Student: The target is the ATP synthase epsilon chain from Clostridium perfringens: MNKFKLIVTTPERVLISGEVSRVLCKNAVGEFEILAGHQPYLTATVPTVTRIDDENGESKYLFTSTGLMKVQNNEVTFCVNSAEWPEEIDEARAMNAKQRAEERLKNKTDELDKKRAKLALARAMSRLKLKEM

The starting minibinder is: GPREIAKMIKAVLDETAEKFATLTVEQFNKGTDLFSDNIKYLLSGDPKVLSAAELKAKAQEIFNS

Predicted structure:
Amino acid sequence: MNKFKLIVTTPERVLISGEVSRVLCKNAVGEFEILAGHQPYLTATVPTVTRIDDENGESKYLFTSTGLMKVQNNEVTFCVNSAEWPEEIDEARAMNAKQRAEERLKNKTDELDKKRAKLALARAMSRLKLKEM
Amino acid sequence: GPREIAKMIKAVLDETAEKFATLTVEQFNKGTDLFSDNIKYLLSGDPKVLSAAELKAKAQEIFNS
Repeated sequence: MNKFKLIVTTPERVLISGEVSRVLCKNAVGEFEILAGHQPYLTATVPTVTRIDDENGESKYLFTSTGLMKVQNNEVTFCVNSAEWPEEIDEARAMNAKQRAEERLKNKTDELDKKRAKLALARAMSRLKLKEM
Repeated sequence: GPREIAKMIKAVLDETAEKFATLTVEQFNKGTDLFSDNIKYLLSGDPKVLSAAELKAKAQEIFNS
């Protein structure tokens, strides 16, 4: 199976450092996929459930928030604001955050406030989606 | 301290991602390297780690280049 090096970090820790076969993530345009030999690519990411297939093709999933991703020379560096494994997510807190974000969207007319509320909603929904998987 | 540096890295990372559409490929590449290097230094306790103020200034320098 063709492999590439992946490092996923937050300012607090390294979540992944090693060889993998696939990364599925999301940016402002939509979902995107990185495989071995991928052309050079730079993107900002949005909150999502990130899928990572290890060197044996076994899938793992983690929540990743806003981040910056660089793909070059068969290596991927992914720096994210926050990232969480399924067992680290507090479902009750994520549900409360979803409810708060939905309320902010109902009452907002300012585009900057709507953008921030949509990001908060995306974070909460991604965390909840990861927990139900 | 390390906690304040981590909070600044997160803040500047969010700002960089927000400005993604306005950055050139070169600016974005340099910014990504800046953050990945400083996260590495922060996590390893390397004295090369930039303070919160230094990180913000360096990021602004890259974005205005």

Tutor: Every structure and every effect on binding here comes from computation, not experiment.

Student: With binder alanine 17 to glutamine and glutamine 27 to lysine, does the variant still hold onto the target as well as before?

Tutor: No, it is predicted to hold on far less well, so the start remains the current lead. Binder Ala17, in helix 1, grazes target Ala44, Thr66, Gly67 and Leu68, while Gln27, in binder helix 2, has no steady partner. The variant has no reliable bound structure. Perhaps a long polar side chain at 17 fits that patch poorly.

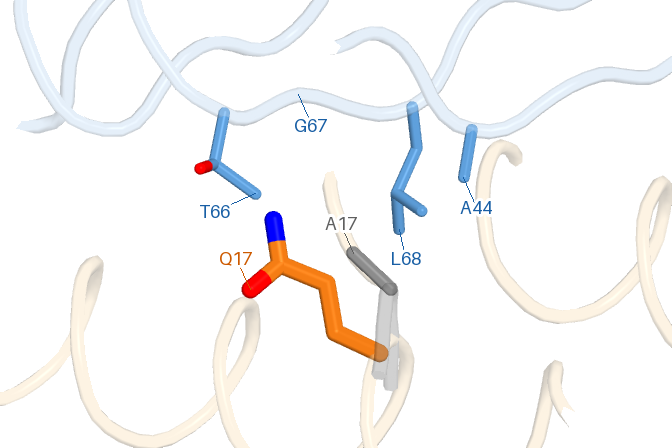
Binder alanine 17 (gray) to glutamine (orange), overlaid on the lead's pose, with target Ala44, Thr66, Gly67 and Leu68 in blue. These views use one predicted model apiece and draw its polar contacts as dashes; only those that persist from model to model count as bonds in the text.

Student: Suppose leucine 13 to phenylalanine, threonine 16 to serine and phenylalanine 28 to leucine were present. Would this be a poorer binder?

Tutor: Yes, a far poorer one in the prediction, which cannot place it confidently. The lead's Leu13 lies against target Thr66, Gly67, Leu68, Cys79 and Val80, and binder Thr16 and Phe28 also meet Leu68. A ring at 13 may crowd that surface while the smaller replacements uncover it.

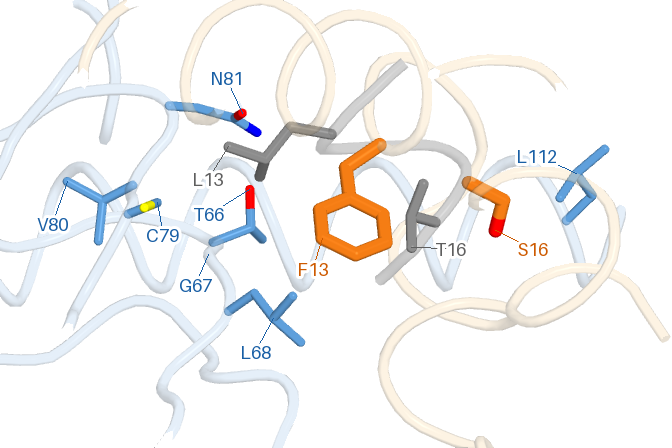
Binder leucine 13 to phenylalanine and threonine 16 to serine, near target Gly67, Leu68 and Cys79.

Student: Would you expect isoleucine 9 to valine, glutamate 18 to leucine and phenylalanine 28 to asparagine to destabilise the complex?

Tutor: Yes, I expect severe destabilisation, and no clear binding mode emerges. Binder Ile9 rests on target Pro11, and binder Glu18 is peripheral. From helix 2, Phe28 covers target Leu42, Thr43 and Leu68, a largely nonpolar patch that asparagine probably suits badly.

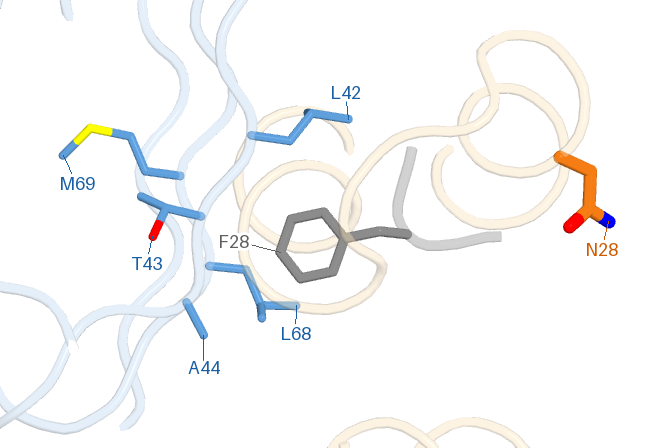
Binder phenylalanine 28 to asparagine, overlaid near target Leu42, Thr43 and Leu68.

Student: Following lysine 10 to isoleucine and leucine 42 to methionine, how does the binder compare with the current lead?

Tutor: Its predicted binding is much worse, and its placement uncertain. Binder Lys10 and Leu42 both touch target Pro11, and the lysine also reaches target Asn81 and forms a salt bridge with Glu12. Reshaped packing around the proline may matter, but the mutations cannot be separated.

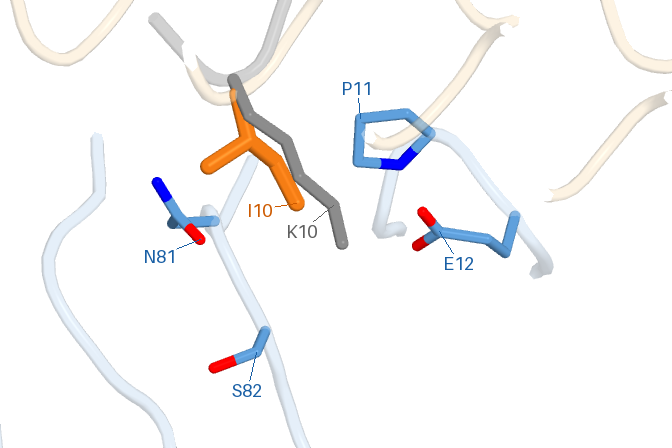
Binder lysine 10 to isoleucine, overlaid near target Pro11, Glu12 and Asn81.

Student: If leucine 13 to histidine and leucine 42 to methionine went into the binder, would the complex be more or less stable?

Tutor: Far less stable, by prediction, with no dependable structure. Polar histidine may be unwelcome against target Leu68 and Cys79. However, the methionine also appears in the previous variant and could contribute to both losses.

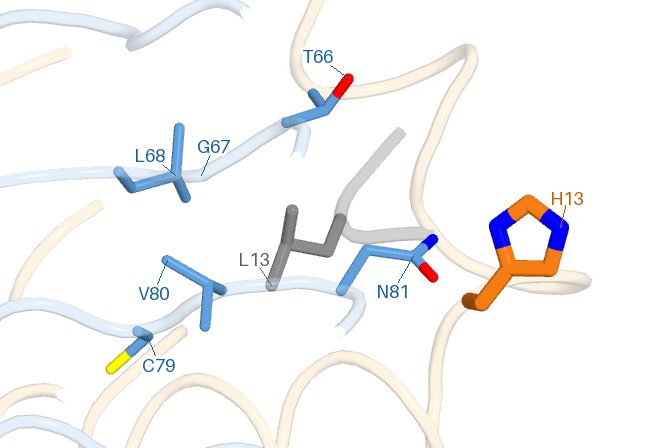
Binder leucine 13 to histidine, overlaid near target Leu68, Cys79 and Val80.

Student: Is leucine 13 to phenylalanine, with phenylalanine 20 to glutamine and aspartate 33 to glutamate, an upgrade?

Tutor: No, a large predicted downgrade that leaves the docking unresolved. Binder Phe20, in helix 1, covers target Leu42, Thr43 and Ala44, and binder Asp33 pairs with target Lys70. Glutamate keeps the charge, so I suspect the bulk at 13 or the lost ring at 20, though its extra length could also matter.

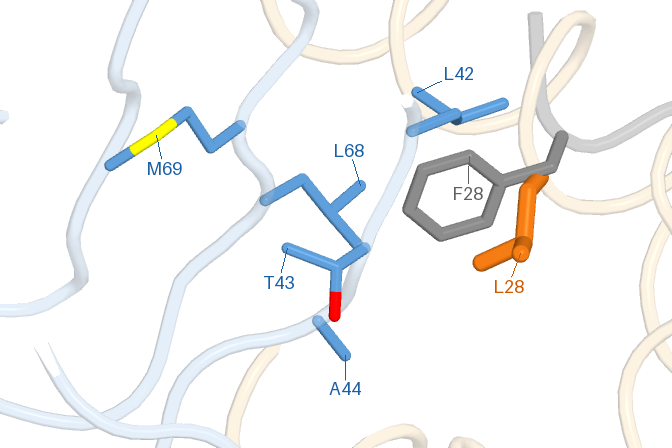
Binder phenylalanine 28 to leucine, near target Leu42, Thr43 and Leu68.

Student: And with lysine 10 to asparagine, phenylalanine 28 to leucine and isoleucine 39 to tyrosine, which comes just before that variant in the series, does the binder hold on as well as the current lead?

Tutor: No, its modelled hold is far weaker, with no settled position. Binder Ile39, in helix 2, nestles against target Thr10, Pro11 and Cys79. Tyrosine may be too large there, while leucine at 28 offers less surface than phenylalanine.

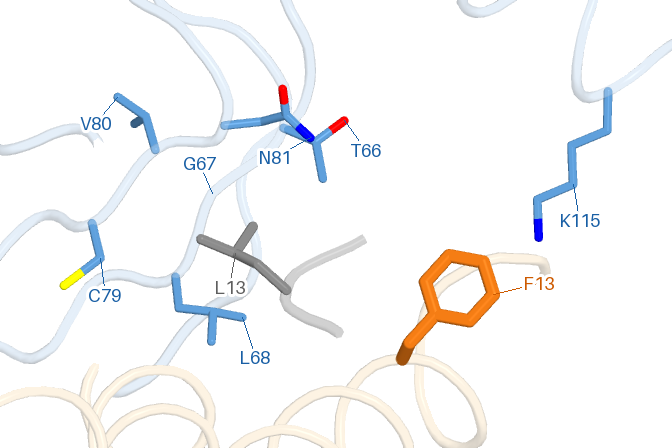
Binder leucine 13 to phenylalanine, overlaid near target Gly67, Leu68 and Cys79.

Student: Suppose phenylalanine 20 to alanine and phenylalanine 28 to leucine were present. Would the binder be poorer?

Tutor: Yes, much poorer in the computation, which finds no convincing complex. Both binder rings lie over target Leu42 and Thr43, one from each helix. Shrinking them together plausibly removes too much nonpolar cover from that strand.

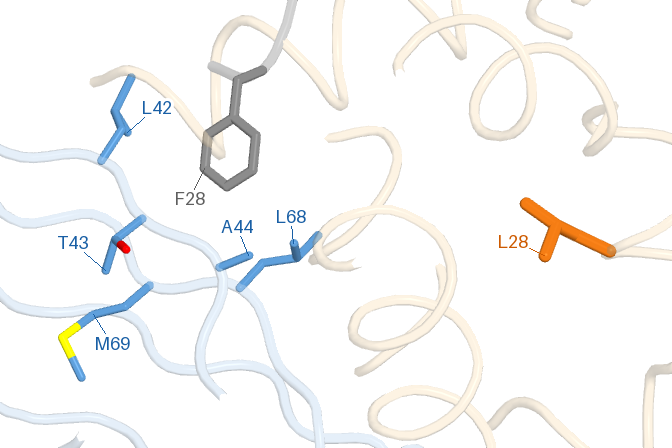
Binder phenylalanine 28 to leucine, overlaid near target Leu42, Thr43, Ala44 and Leu68.

Student: Would you expect binder aspartate 14 to leucine, threonine 16 to tryptophan and leucine 42 to tryptophan to destabilise the complex?

Tutor: Yes, strong destabilisation is predicted, and the new contacts cannot be read. The lead's Asp14 hydrogen-bonds to target Asn81, which a leucine side chain cannot do. The tryptophans may matter more, since they add considerable bulk beside target Leu68 and Pro11.

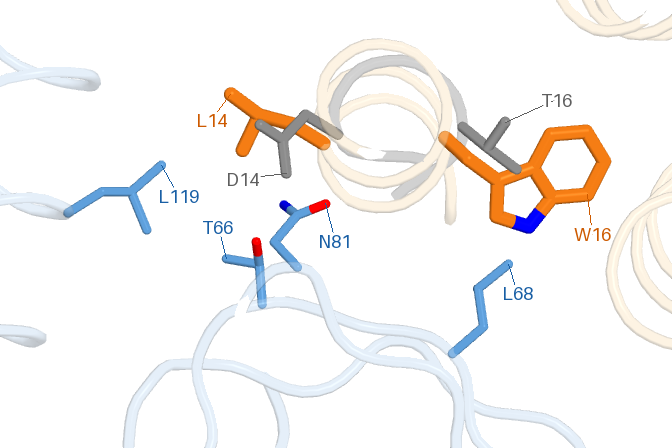
Binder aspartate 14 to leucine and threonine 16 to tryptophan, near target Thr66, Leu68 and Asn81.

Student: Following alanine 17 to valine, phenylalanine 35 to leucine and leucine 43 to arginine, how does the binder compare?

Tutor: It is predicted to bind far better and becomes the current lead. Binder Val17 packs against target Ala44 and Leu68, which alanine only grazes. In helix 2, Leu35 only brushes target Leu68, where phenylalanine packs, and Arg43 meets target Arg13 and Val14 instead of Glu12 and Arg13. Binder Asp14 gains a hydrogen bond to target Thr66, and binder Phe28 and Thr32 gain packing, while Leu13, Phe20 and Ile39 lose some. Valine filling a small nonpolar gap is a plausible explanation, but it is not tested alone.

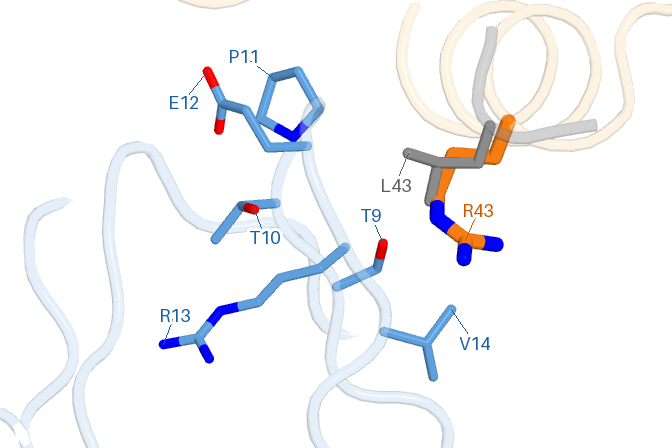
Binder leucine 43 to arginine, near target Glu12, Arg13 and Val14.

Student: If leucine 13 to glutamine and phenylalanine 28 to methionine went in, would the complex be more or less stable?

Tutor: Much less stable in the model, with no trustworthy arrangement. Both original binder residues press on target Leu68. Glutamine may bury an unsatisfied amide, and flexible methionine may not replace a broad, flat ring.

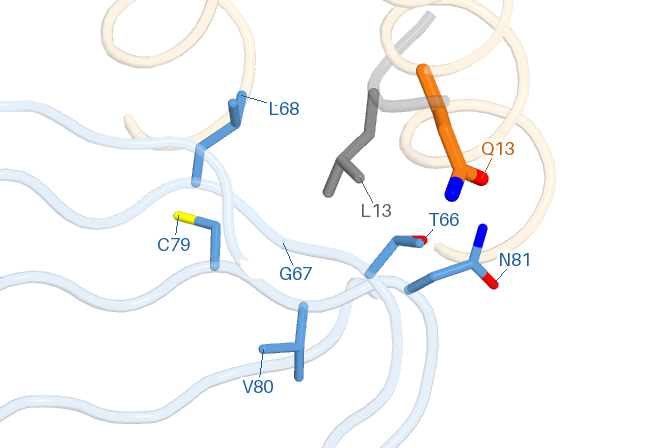
Binder leucine 13 to glutamine, overlaid near target Leu68, Cys79 and Asn81.

Student: Is leucine 13 to isoleucine, with arginine 43 to leucine, an upgrade?

Tutor: Yes, a predicted upgrade, and it becomes the current lead. Binder Ile13 keeps target Asn81 but gives up Gly67, Leu68, Cys79 and Val80, while binder Leu43 returns to target Glu12 and Arg13. Target Thr66 gains packing from binder Val17 and loses its hydrogen bond to Asp14, and binder Leu42 leaves target Pro11. These contacts do not readily explain the gain.

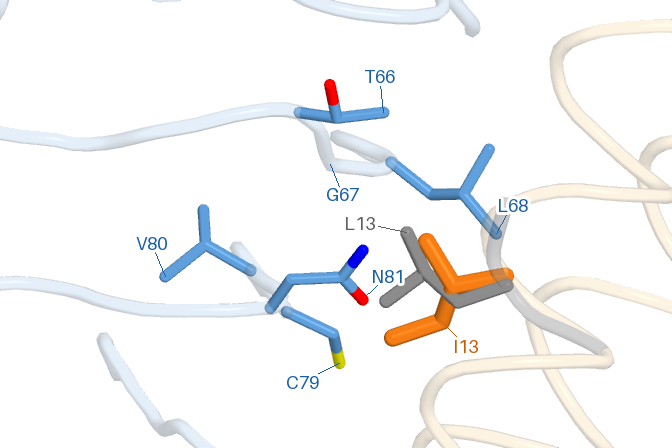
Binder leucine 13 to isoleucine, near target Leu68, Cys79 and Asn81.

Student: With lysine 10 to methionine and isoleucine 39 to tryptophan, does the variant still hold on as well?

Tutor: No, far less well by prediction, and where it sits is unclear. The lead's Ile39 fits against target Thr9, Pro11 and Cys79. Tryptophan, like tyrosine, may overfill that space, though the change at binder position 10 could contribute.

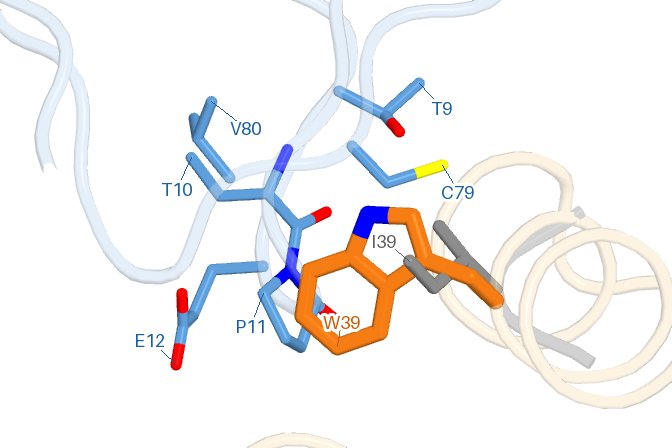
Binder isoleucine 39 to tryptophan, overlaid near target Thr9, Pro11 and Cys79.

Student: Suppose valine 17 to asparagine, aspartate 33 to glutamate and leucine 35 to methionine were present. Would the binder be poorer?

Tutor: Yes, it is expected to be far poorer, with no well-defined complex. Asparagine puts a polar amide where binder Val17 meets target Ala44, Thr66 and Leu68, which is probably costly. Glutamate might also misalign the salt bridge to target Lys70, while binder Leu35 has little contact to lose.

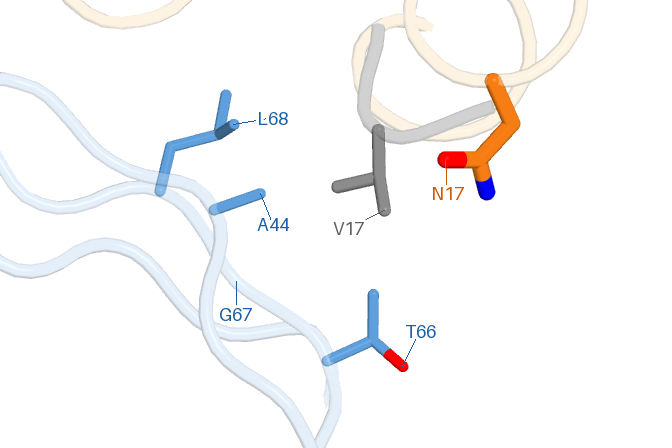
Binder valine 17 to asparagine, overlaid near target Ala44, Thr66 and Leu68.

Student: Would you expect alanine 21 to glutamate, threonine 22 to glycine and threonine 32 to valine to destabilise the complex?

Tutor: No, predicted stability stays about the same, so the current lead is kept. Binder positions 21 and 22, in helix 1, have no steady target contact either way. In helix 2, similarly sized Val32 keeps target Leu68 and trades Leu42 for Lys70. Binder Ile13 gains packing while Phe28 and Asn29 lose some, so the shifts may cancel.

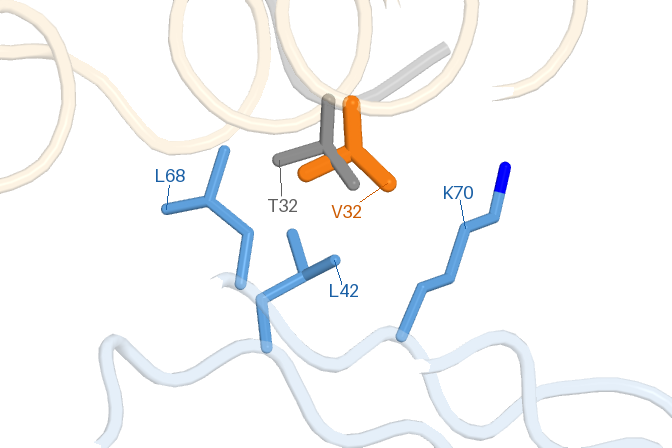
Binder threonine 32 to valine, near target Leu42, Leu68 and Lys70.

Student: Following glutamate 18 to glutamine and aspartate 33 to tyrosine, how does the binder compare with the current lead?

Tutor: It is predicted to bind worse and is set aside. Binder position 18 loses a glancing touch on target Lys115. Binder Tyr33 lies against target Lys70 and hydrogen-bonds to it and Gln72, but the salt bridge is gone. So are binder Asn29's hydrogen bond to Lys70 and binder Thr32's contact with target Leu42. The neutral contacts seem not to make up for the charge pair.

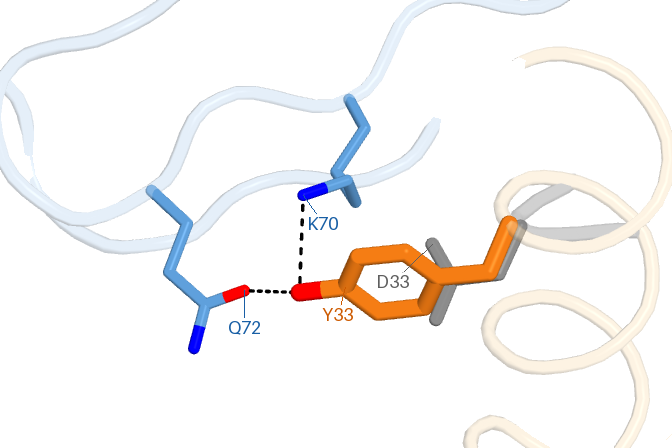
Binder aspartate 33 to tyrosine, near target Lys70 and Gln72.

Student: If isoleucine 9 to lysine, glutamate 18 to asparagine and phenylalanine 28 to aspartate went in, would the complex be more or less stable?

Tutor: Far less stable, as computed, with no credible docking. Charges replace the binder's nonpolar contacts with target Pro11 and with the patch around target Leu42 and Leu68. Stripping water from those charges is probably expensive.

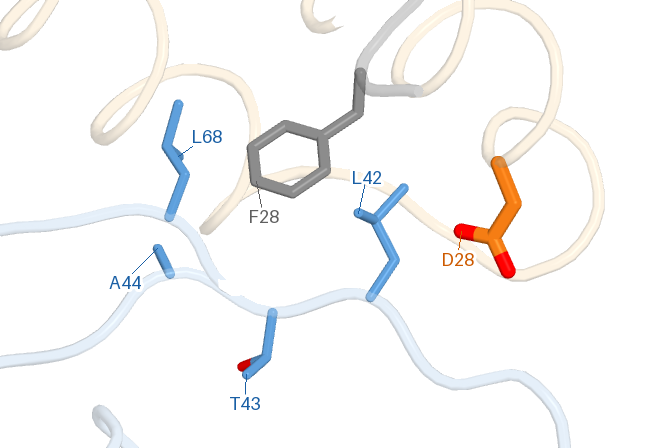
Binder phenylalanine 28 to aspartate, overlaid near target Leu42, Thr43, Ala44 and Leu68.

Student: Is lysine 10 to serine, with aspartate 14 to phenylalanine and threonine 32 to isoleucine, an upgrade?

Tutor: No, more of a predicted sidegrade, and the current lead stays. Binder Ser10 lacks the salt bridge to target Glu12 but hydrogen-bonds to Asn81, which binder Phe14 now only skims. Binder Ile32 trades target Leu42 for Lys70, as valine does, and other packing shifts both ways. The Glu12 salt bridge therefore looks dispensable, at least in this combination.

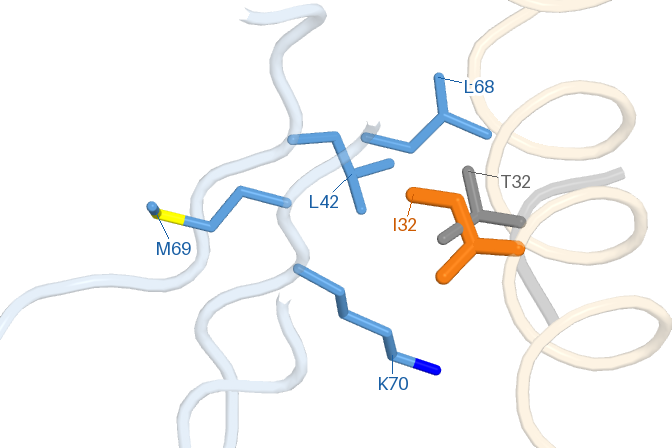
Binder threonine 32 to isoleucine, near target Leu42, Leu68 and Lys70.

Student: Which design comes out best overall?

Tutor: The current lead, predicted to bind far better than the start. It carries leucine 13 to isoleucine, alanine 17 to valine and phenylalanine 35 to leucine: GPREIAKMIKAVIDETVEKFATLTVEQFNKGTDLLSDNIKYLLSGDPKVLSAAELKAKAQEIFNS

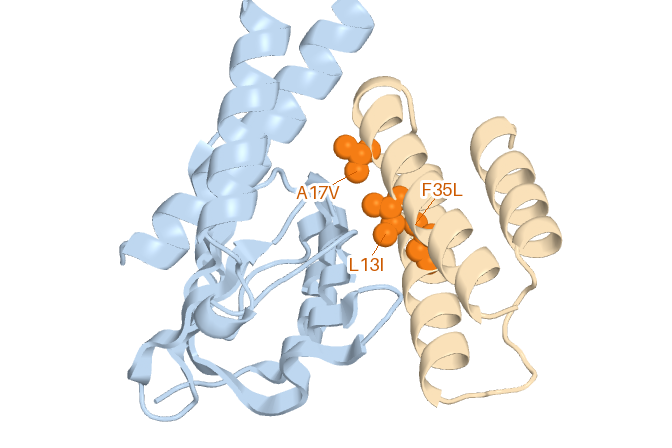
The whole final complex, with the target pale blue, the binder pale orange and side chains that differ from the start as orange spheres.

Student: What does this target want from a binder?

Tutor: The predictions favor nonpolar cover over the target strands around Leu42, Ala44 and Leu68. Binder Val17, Phe20 and Phe28 supply it, helped by Thr16 and a beta-branched residue at 32. They also favor aliphatic side chains at binder 9 and 39 against target Pro11, and at 13 beside target Asn81. Among polar contacts, they favor keeping binder Asn29 and Asp33 on target Lys70, while binder 10, 14, 21, 22 and 43 allow some variation.

They disfavor variants with polar residues at binder 13 or 17, rings at 13 or 39, or either phenylalanine at 20 and 28 replaced. Because every variant combines mutations, each preference remains an inference.